These notes follow a nanobody, a single-domain antibody fragment, as its sequence is changed against a Glyoxalase/Bleomycin resistance/Dioxygenase superfamily protein. The target chain, which may be one domain of the full protein, reads: MSSKTNKIFVNLPVENLDRSVEFFTQLGYTFNPQFTDENATCMIISESIFAMLLVKPYFKGFTKKEIPNTTTDSEVIVALSADTRATVDELVDNAIKAGAKITNEPSDLGFMYSRSFQDLDGHLWEIVYMDESTVDEG
The nanobody we start from reads: QVQLQESGGGLVQAGGSLRLSCKASGITVSIYTMTWYRQAPGKERELVALISTTGNTETVDSVKGRFTISRDNVQNTVYLEMNNLKPEDTAVYYCNARNMFGFELYWGQGTQVTVSS

Structure prediction before any mutation:
Amino acid sequence: MSSKTNKIFVNLPVENLDRSVEFFTQLGYTFNPQFTDENATCMIISESIFAMLLVKPYFKGFTKKEIPNTTTDSEVIVALSADTRATVDELVDNAIKAGAKITNEPSDLGFMYSRSFQDLDGHLWEIVYMDESTVDEG
Amino acid sequence: QVQLQESGGGLVQAGGSLRLSCKASGITVSIYTMTWYRQAPGKERELVALISTTGNTETVDSVKGRFTISRDNVQNTVYLEMNNLKPEDTAVYYCNARNMFGFELYWGQGTQVTVSS
């Protein structure tokens, strides 16, 4: 089963596409301009991990449900791995500088270090470092 | 090699109707999100309507109830049925095809719609 699914595209509604692109660029993420228009772009997180940023009118074409109010309601949390503790800090610090909100205090369990932020559209992100040498022991 | 050919534009009086066609070659429309955009003189290009790969459709509020998007998989064509046209609908209308799995985005050349009062 795992060998048949090898990519993820998380579809996220945004209020203003240019603003979101600027925000995530400050975090170090890239976009392919060939696949960007006024309504949609694809954020490249890694070789197999993508987020589609879609303006709300475009997003509505893919669902009959309402887009939730992210200022009062949780929707999902997108958790991304980081290779080092320093990468966790760099990403989240850059997000805060770019206008994100702190949502939780850092979590440091020794074998795991994570920090969280809420982006400009209220989507919830968590950046997690895990020391793989200790995971199998636990 | 991929082409999107818009047609069906023209001059029409307010209250009238037009049917725009977007005929595709080099791709199969049913596996793309197909979208109509428009751009009025001096304005930014804006979304009008879309049809997803599953056939779900959406039209923006300003044209809801007046415009309908549809797809004919046999003819490999997407349509925009425009009814009760208003002068503010005057624009160049563009067809667009997007496939996120292949990172493909294609545009047509546009067709002019002019609505006279």

Numbering simply runs along each chain as shown, not by an antibody scheme. The site on the target is largely greasy and aromatic: F9, F50, M52 and L54 lie on strands, and F35, Y58 and F62 on helices. Beside it sit a loop with two acids, D37 and E38, and a polar edge around K60, G61 and K64. The binder meets this surface with its three CDR loops and a few framework residues. Structures and outcomes alike are computed, not measured: each verdict on binding comes from how a structure prediction model scored the modelled interface. Whether any of these proteins really binds is unknown. Each mutant is compared with the baseline, the best design so far.

The first mutant carries G102S, in CDR3. G102 has no steady contact with the target. The G102S variant is predicted to bind more strongly, so it becomes the baseline. S102 has no steady contact either, so the contacts don't explain the gain; serine may simply make the loop less flexible than glycine does.

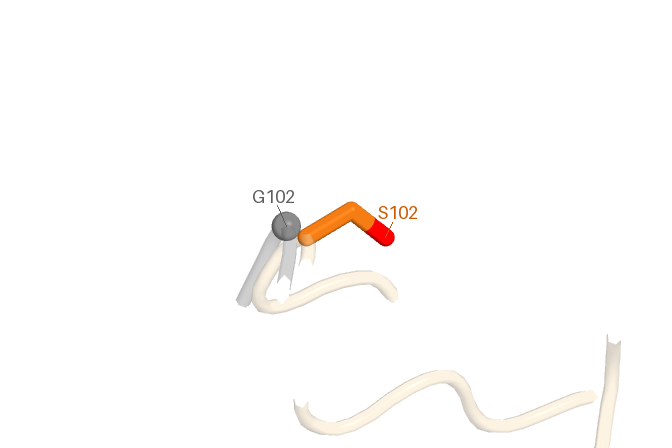
Close-up of G102S, with the old side chain gray and the new one orange; no target residue, which would be blue, is close enough to be drawn. Only one of the repeated predictions is pictured each time, with dashes for its possible hydrogen bonds; a bond that most other predictions lack is treated as absent in the text.

The next mutant pairs two CDR3 swaps, R98A and M100F. R98 forms a salt bridge with target D37, H-bonds to Y58 and to the backbone of F35, and packs against F35 and Y58; M100 packs against F35 and M52. If R98A and M100F are introduced together, the predicted verdict for binding is a severe impairment, and the baseline stands. A98 keeps only F35, while F100 spreads over F35, M52, L54, Y58 and F62. Losing the positive charge opposite D37 is a likely reason, though the pair isn't separated here.

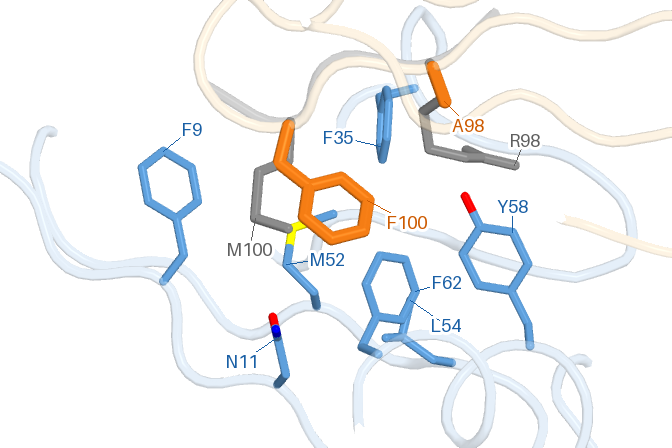
Close-up of R98A and M100F, with target residues F35, M52, L54, Y58 and F62 among those drawn.

Now L50I, in CDR2. L50 packs against target Y58 and G61. The L50I change is predicted to be roughly neutral for binding, and the baseline stays. I50 touches the same two residues, as we might expect from a side chain of equal size and greasiness.

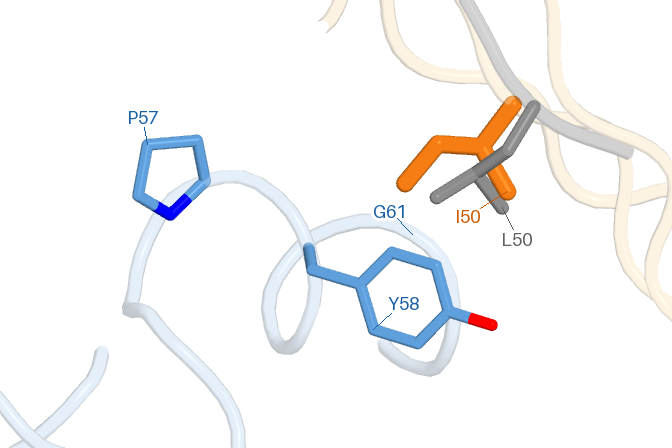
Close-up of L50I, with target residues P57, Y58 and G61.

M100W returns to CDR3, where M100 rests on target F35 and M52. Predicted affinity for the target following M100W, with the baseline as reference, is about maintained, so the swap isn't carried forward. W100 reaches further, adding A40, L54 and F62. Evidently more contacts need not mean a better score, and the contacts don't say why.

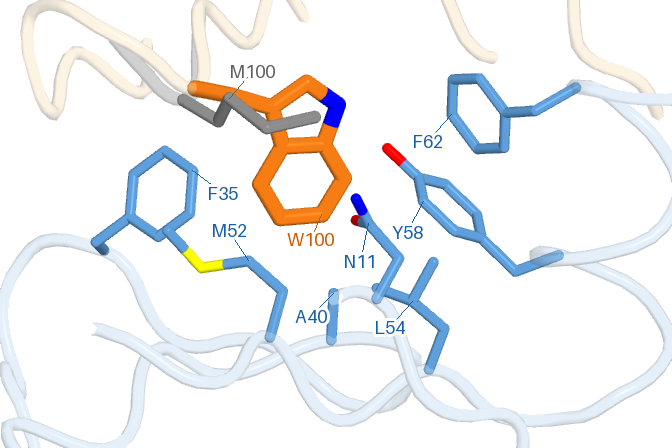
Close-up of M100W, with target residues F35, A40, M52, L54 and F62 among those drawn.

The next mutant joins T33L in CDR1 to N56L in CDR2. T33 packs against target F62, and N56 H-bonds to the backbone of G61. Upon T33L and N56L, the complex is predicted to form far less readily, and the baseline is kept. L33 touches Y58 and F62; L56 swaps its H-bond for packing on F62, T63 and K64. Leucine can't replace asparagine's H-bond, which may be part of the cost, but the two swaps aren't told apart.

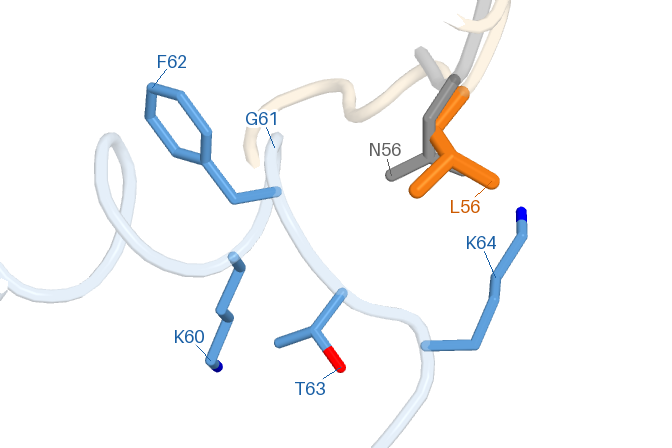
Close-up of N56L, with target residues K60, G61, F62, T63 and K64.

Here E58N in CDR2 comes with F103L in CDR3. E58 packs against target K60 and G61, and F103 against F9, C42 and F50. The E58N and F103L variant is expected, on the computed score, to bind more strongly, and it becomes the baseline. N58 now H-bonds to the backbone of P57 and still packs on K60; L103 touches F9, F35, C42 and M52. The new H-bond and the smaller greasy side chain may each help, but the gain belongs to the pair.

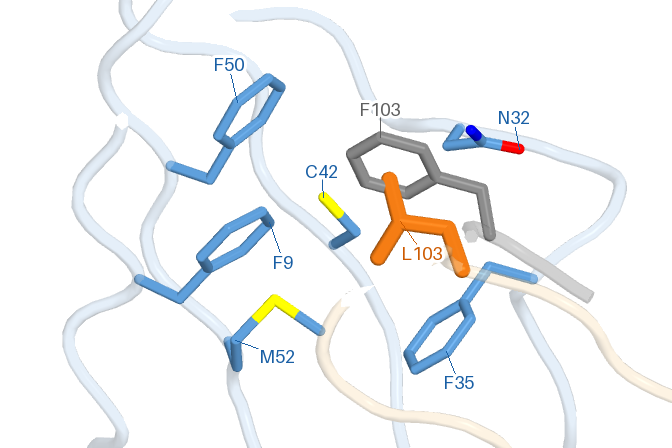
Close-up of F103L, with target residues F9, F35, C42, F50 and M52 among those drawn.

T35R in CDR1 and N56G in CDR2 come next. T35 only grazes target Y58, and N56 in the current model packs against K64. If T35R and N56G are introduced, the predicted verdict is a severe impairment, and the baseline stands. The model doesn't place this complex reliably, so there are no new contacts to read. A large charged side chain at 35 and the loss of one at 56 are both suspects.

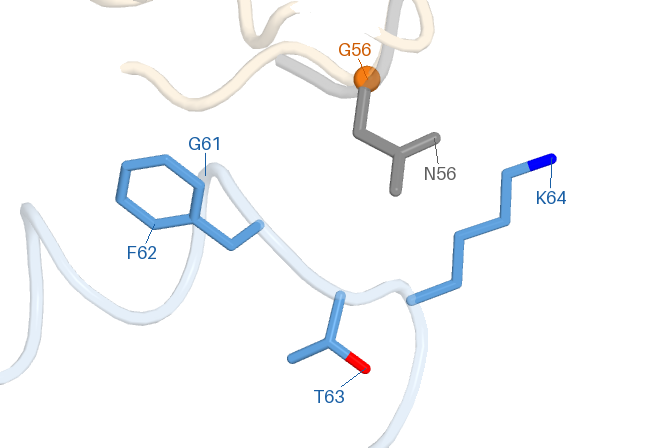
Close-up of N56G laid onto the earlier design's pose, with target residues G61, F62, T63 and K64.

Two CDR3 swaps follow, R98G and L103H. R98 makes the D37 salt bridge, the H-bonds to Y58 and the F35 backbone, and packing on F35 and Y58; L103 packs against F9, F35, C42 and M52. The R98G and L103H change is predicted to hurt binding badly, and the baseline is unchanged. G98 merely grazes F35, while H103 leaves the greasy patch for N32, to which it H-bonds. The lost charge and the more polar side chain are both plausible causes.

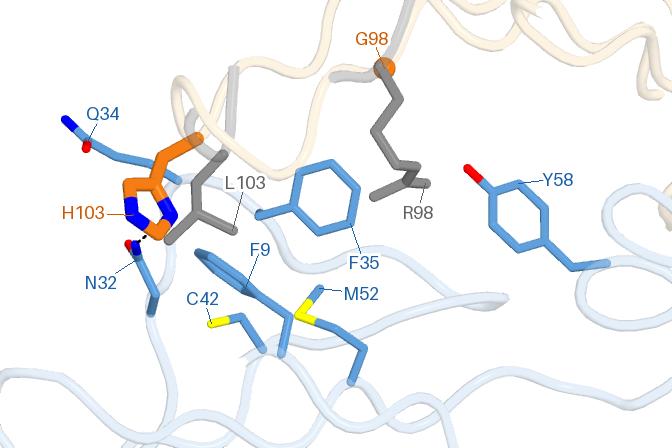
Close-up of R98G and L103H, with target residues F9, N32, F35, C42, M52 and Y58 among those drawn.

R98M tests position 98 alone, with the same R98 contacts at stake. Predicted affinity following R98M, with the baseline as reference, decreases sharply, so the swap is dropped. M98 packs well enough, on F35, A40 and Y58, but has no charge to offer D37. Greasy contact alone apparently doesn't make up for that.

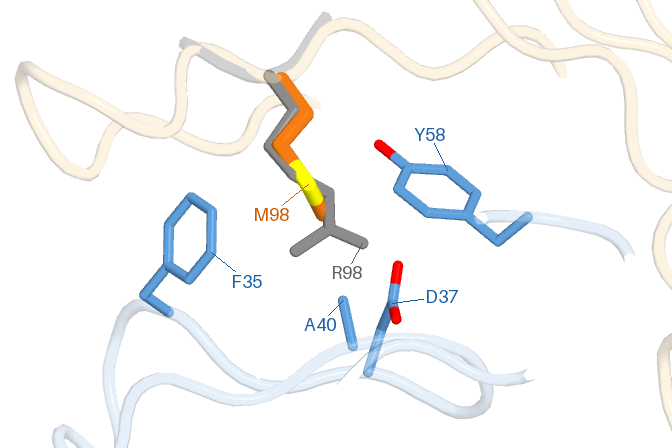
Close-up of R98M, with target residues F35, D37, A40 and Y58.

R98K puts a different side chain at the same spot. Upon R98K, the complex is predicted to form more readily, and K98 joins the baseline. K98 keeps the salt bridge with D37 and packs on F35 and A40, but gives up R98's H-bonds; nearby, L105 now also touches T36 and D37. Keeping the positive charge fits the result, though the contacts don't settle why lysine outdoes arginine.

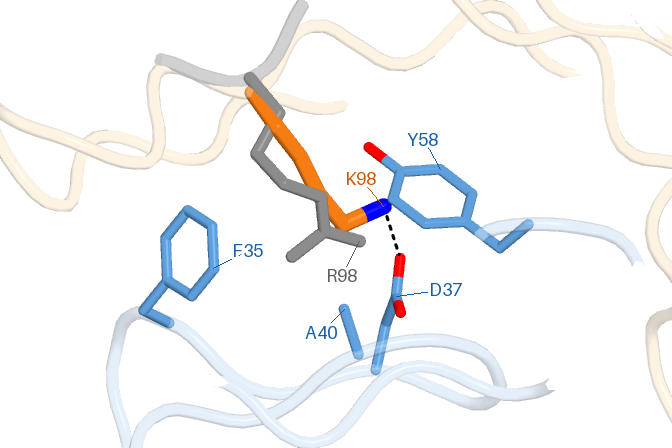
Close-up of R98K, with target residues F35, D37, A40 and Y58.

The next mutant combines N96K and E104I, both in CDR3. N96 sits just within reach of target D37, and E104 just within reach of F35. The N96K and E104I variant is predicted to bind far less strongly, and the baseline stays. The model has no trustworthy placement for it, so neither the contacts nor the pairing tells us which swap does the damage.

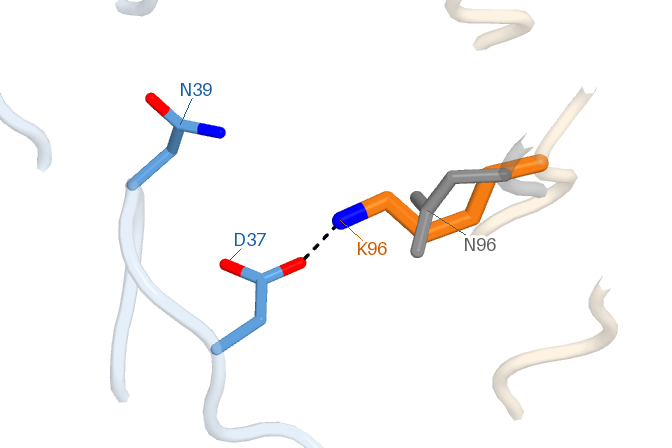
Close-up of N96K, with target residues D37 and N39.

L105I is a single CDR3 swap; L105 packs against target F35, T36 and D37. If L105I is introduced, the predicted verdict is impairment, and the baseline stands. I105 keeps F35 and T36 but not D37, and Y37, R45 and L50 of the binder each lose a contact too. Isoleucine is just as greasy, so its branched shape may be what fits poorly.

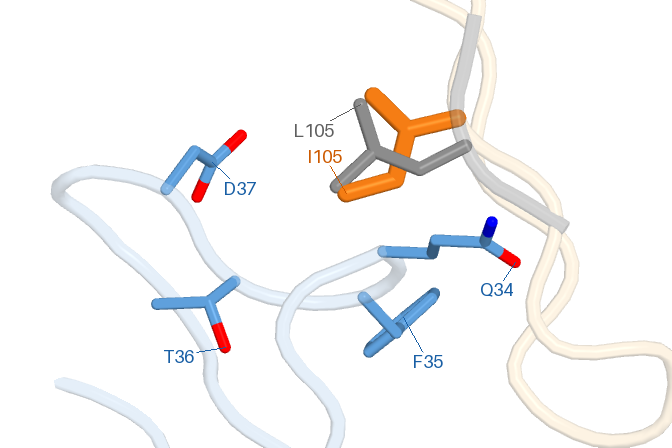
Close-up of L105I, with target residues Q34, F35, T36 and D37.

N58F goes back to CDR2, where N58 H-bonds to the backbone of target P57 and packs on K60. The N58F change is predicted to hurt binding, and N58 is retained. F58 packs on P57 and K60 but can't make the H-bond with its side chain, a likely reason for the loss.

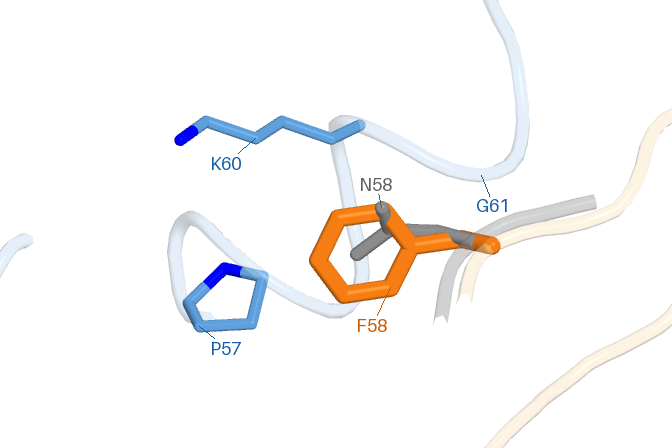
Close-up of N58F, with target residues P57, K60 and G61.

L103V and L105D arrive together in CDR3. L103 currently packs against target F35, C42 and M52, and L105 against F35, T36 and D37. Predicted affinity following L103V and L105D, with the baseline as reference, decreases sharply, and neither is kept. V103 holds only F35, and D105 puts a negative charge close to D37, also negative. Repulsion there probably hurts, as may the shorter side chain at 103.

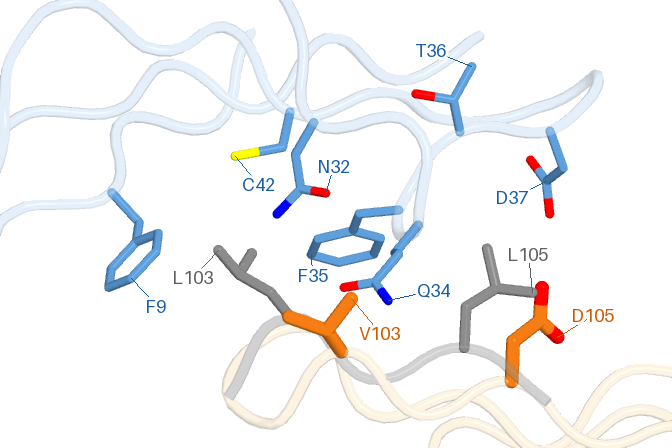
Close-up of L103V and L105D, with target residues F35, T36, D37 and C42 among those drawn.

T33F changes CDR1 alone; T33 packs against target Y58 and F62. Upon T33F, the complex is predicted to form far less readily, and T33 stays. F33 touches the same two residues, but binder residues L47, L50 and S52 lose contacts with them. The larger ring may be crowding its neighbours.

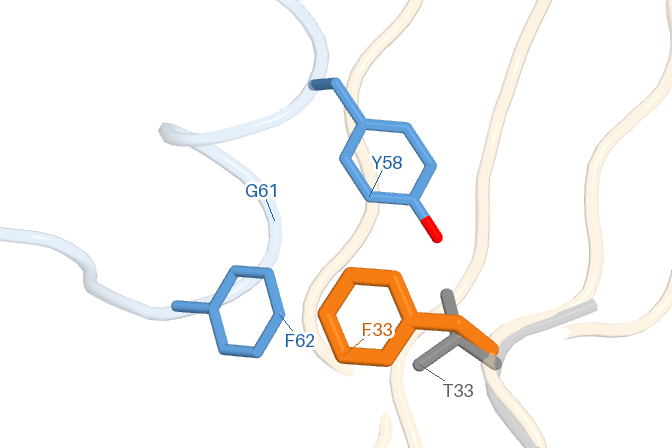
Close-up of T33F, with target residues Y58, G61 and F62.

M100F now appears beside L105S. M100 packs against target F35, M52, L54 and F62, and L105 against F35, T36 and D37. The M100F and L105S variant is predicted to bind more strongly, and it becomes the baseline. F100 keeps M100's contacts and adds Y58; S105 keeps only F35. Elsewhere, N56 H-bonds to the backbone of F62 and K98 to that of F35. An aromatic ring suits this aromatic patch, and a small polar residue may sit more easily near D37, but the credit is shared.

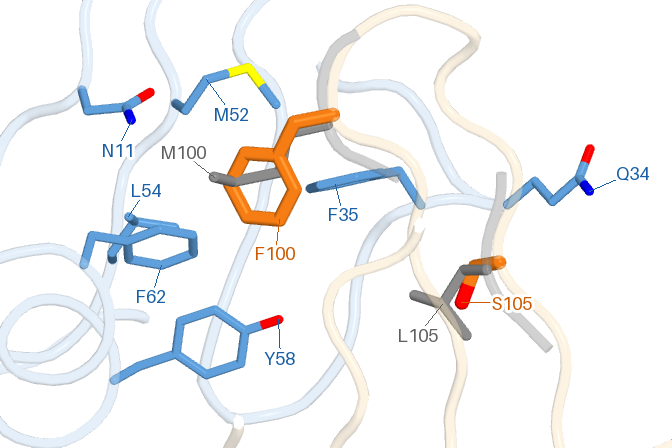
Close-up of M100F and L105S, with target residues F35, M52, L54, Y58 and F62 among those drawn.

T57D sits in CDR2, where T57 just grazes target K60 and G61. If T57D is introduced, the predicted verdict is practically no change, and the baseline stands. D57 grazes the same pair, while S52 gains an H-bond to the backbone of G61. A position this marginal to the interface probably has little influence.

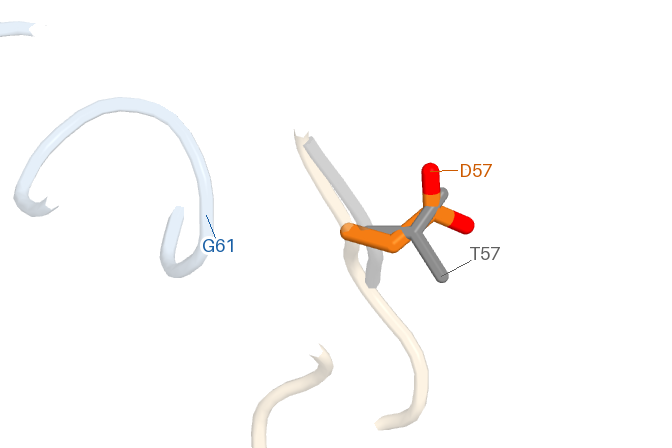
Close-up of T57D, with target residue G61.

K98R restores arginine in the present background. K98 forms the salt bridge with target D37, H-bonds to the backbone of F35 and packs on F35. The K98R change is predicted to hurt binding, so K98 remains. R98 keeps the salt bridge and gains an H-bond to Y58, but loses the one to the F35 backbone. That trade may explain the drop, since the charge is the same.

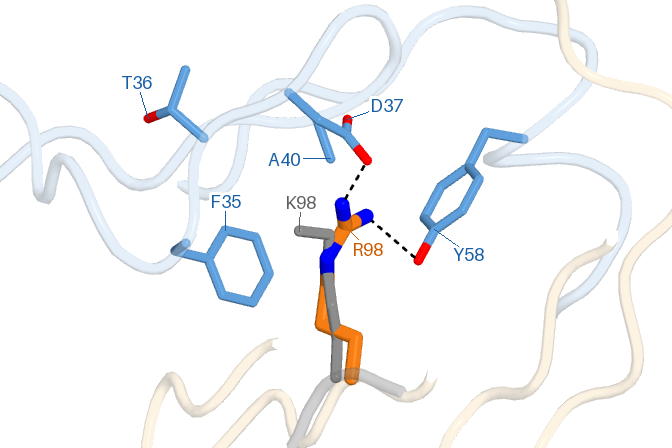
Close-up of K98R, with target residues F35, D37, A40 and Y58 among those drawn.

The best design overall, predicted to bind far better than the starting one, carries E58N, R98K, M100F, G102S, F103L and L105S: QVQLQESGGGLVQAGGSLRLSCKASGITVSIYTMTWYRQAPGKERELVALISTTGNTNTVDSVKGRFTISRDNVQNTVYLEMNNLKPEDTAVYYCNAKNFFSLESYWGQGTQVTVSS

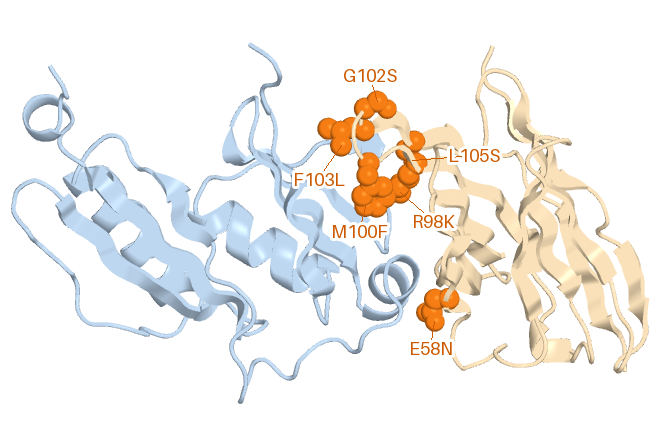
The whole final complex, with the target pale blue, the binder pale orange, and the side chains that differ from the start shown as orange spheres.

What does this target want from a binder? The clearest lesson is at position 98: the predictions favor a positive charge facing D37, and lysine over arginine in both backgrounds tried. Uncharged side chains there always go with large predicted losses, although only methionine is tested alone. Position 100 faces F35, M52, L54, Y58 and F62 and wants a large greasy side chain; phenylalanine is in the best design, but its own share of the gain is unproven. At 103, leucine looks suitable, with histidine and valine doubtful because each came with a second swap. At 105, serine is favored in combination, isoleucine is predicted to be worse than leucine, and an acid near D37 is best avoided.

In CDR2, asparagine at 58 and probably at 56 should keep its H-bonds to the target's backbone, while 50 accepts leucine or isoleucine. In CDR1, 33 should stay small: phenylalanine is predicted to be costly there even alone. The framework contributes too, through Y37 with D37 and N39, R45 with E38, L47 with P57 and Y58, and W107 with D37. None of these four is ever swapped, so keeping them is prudent rather than proven.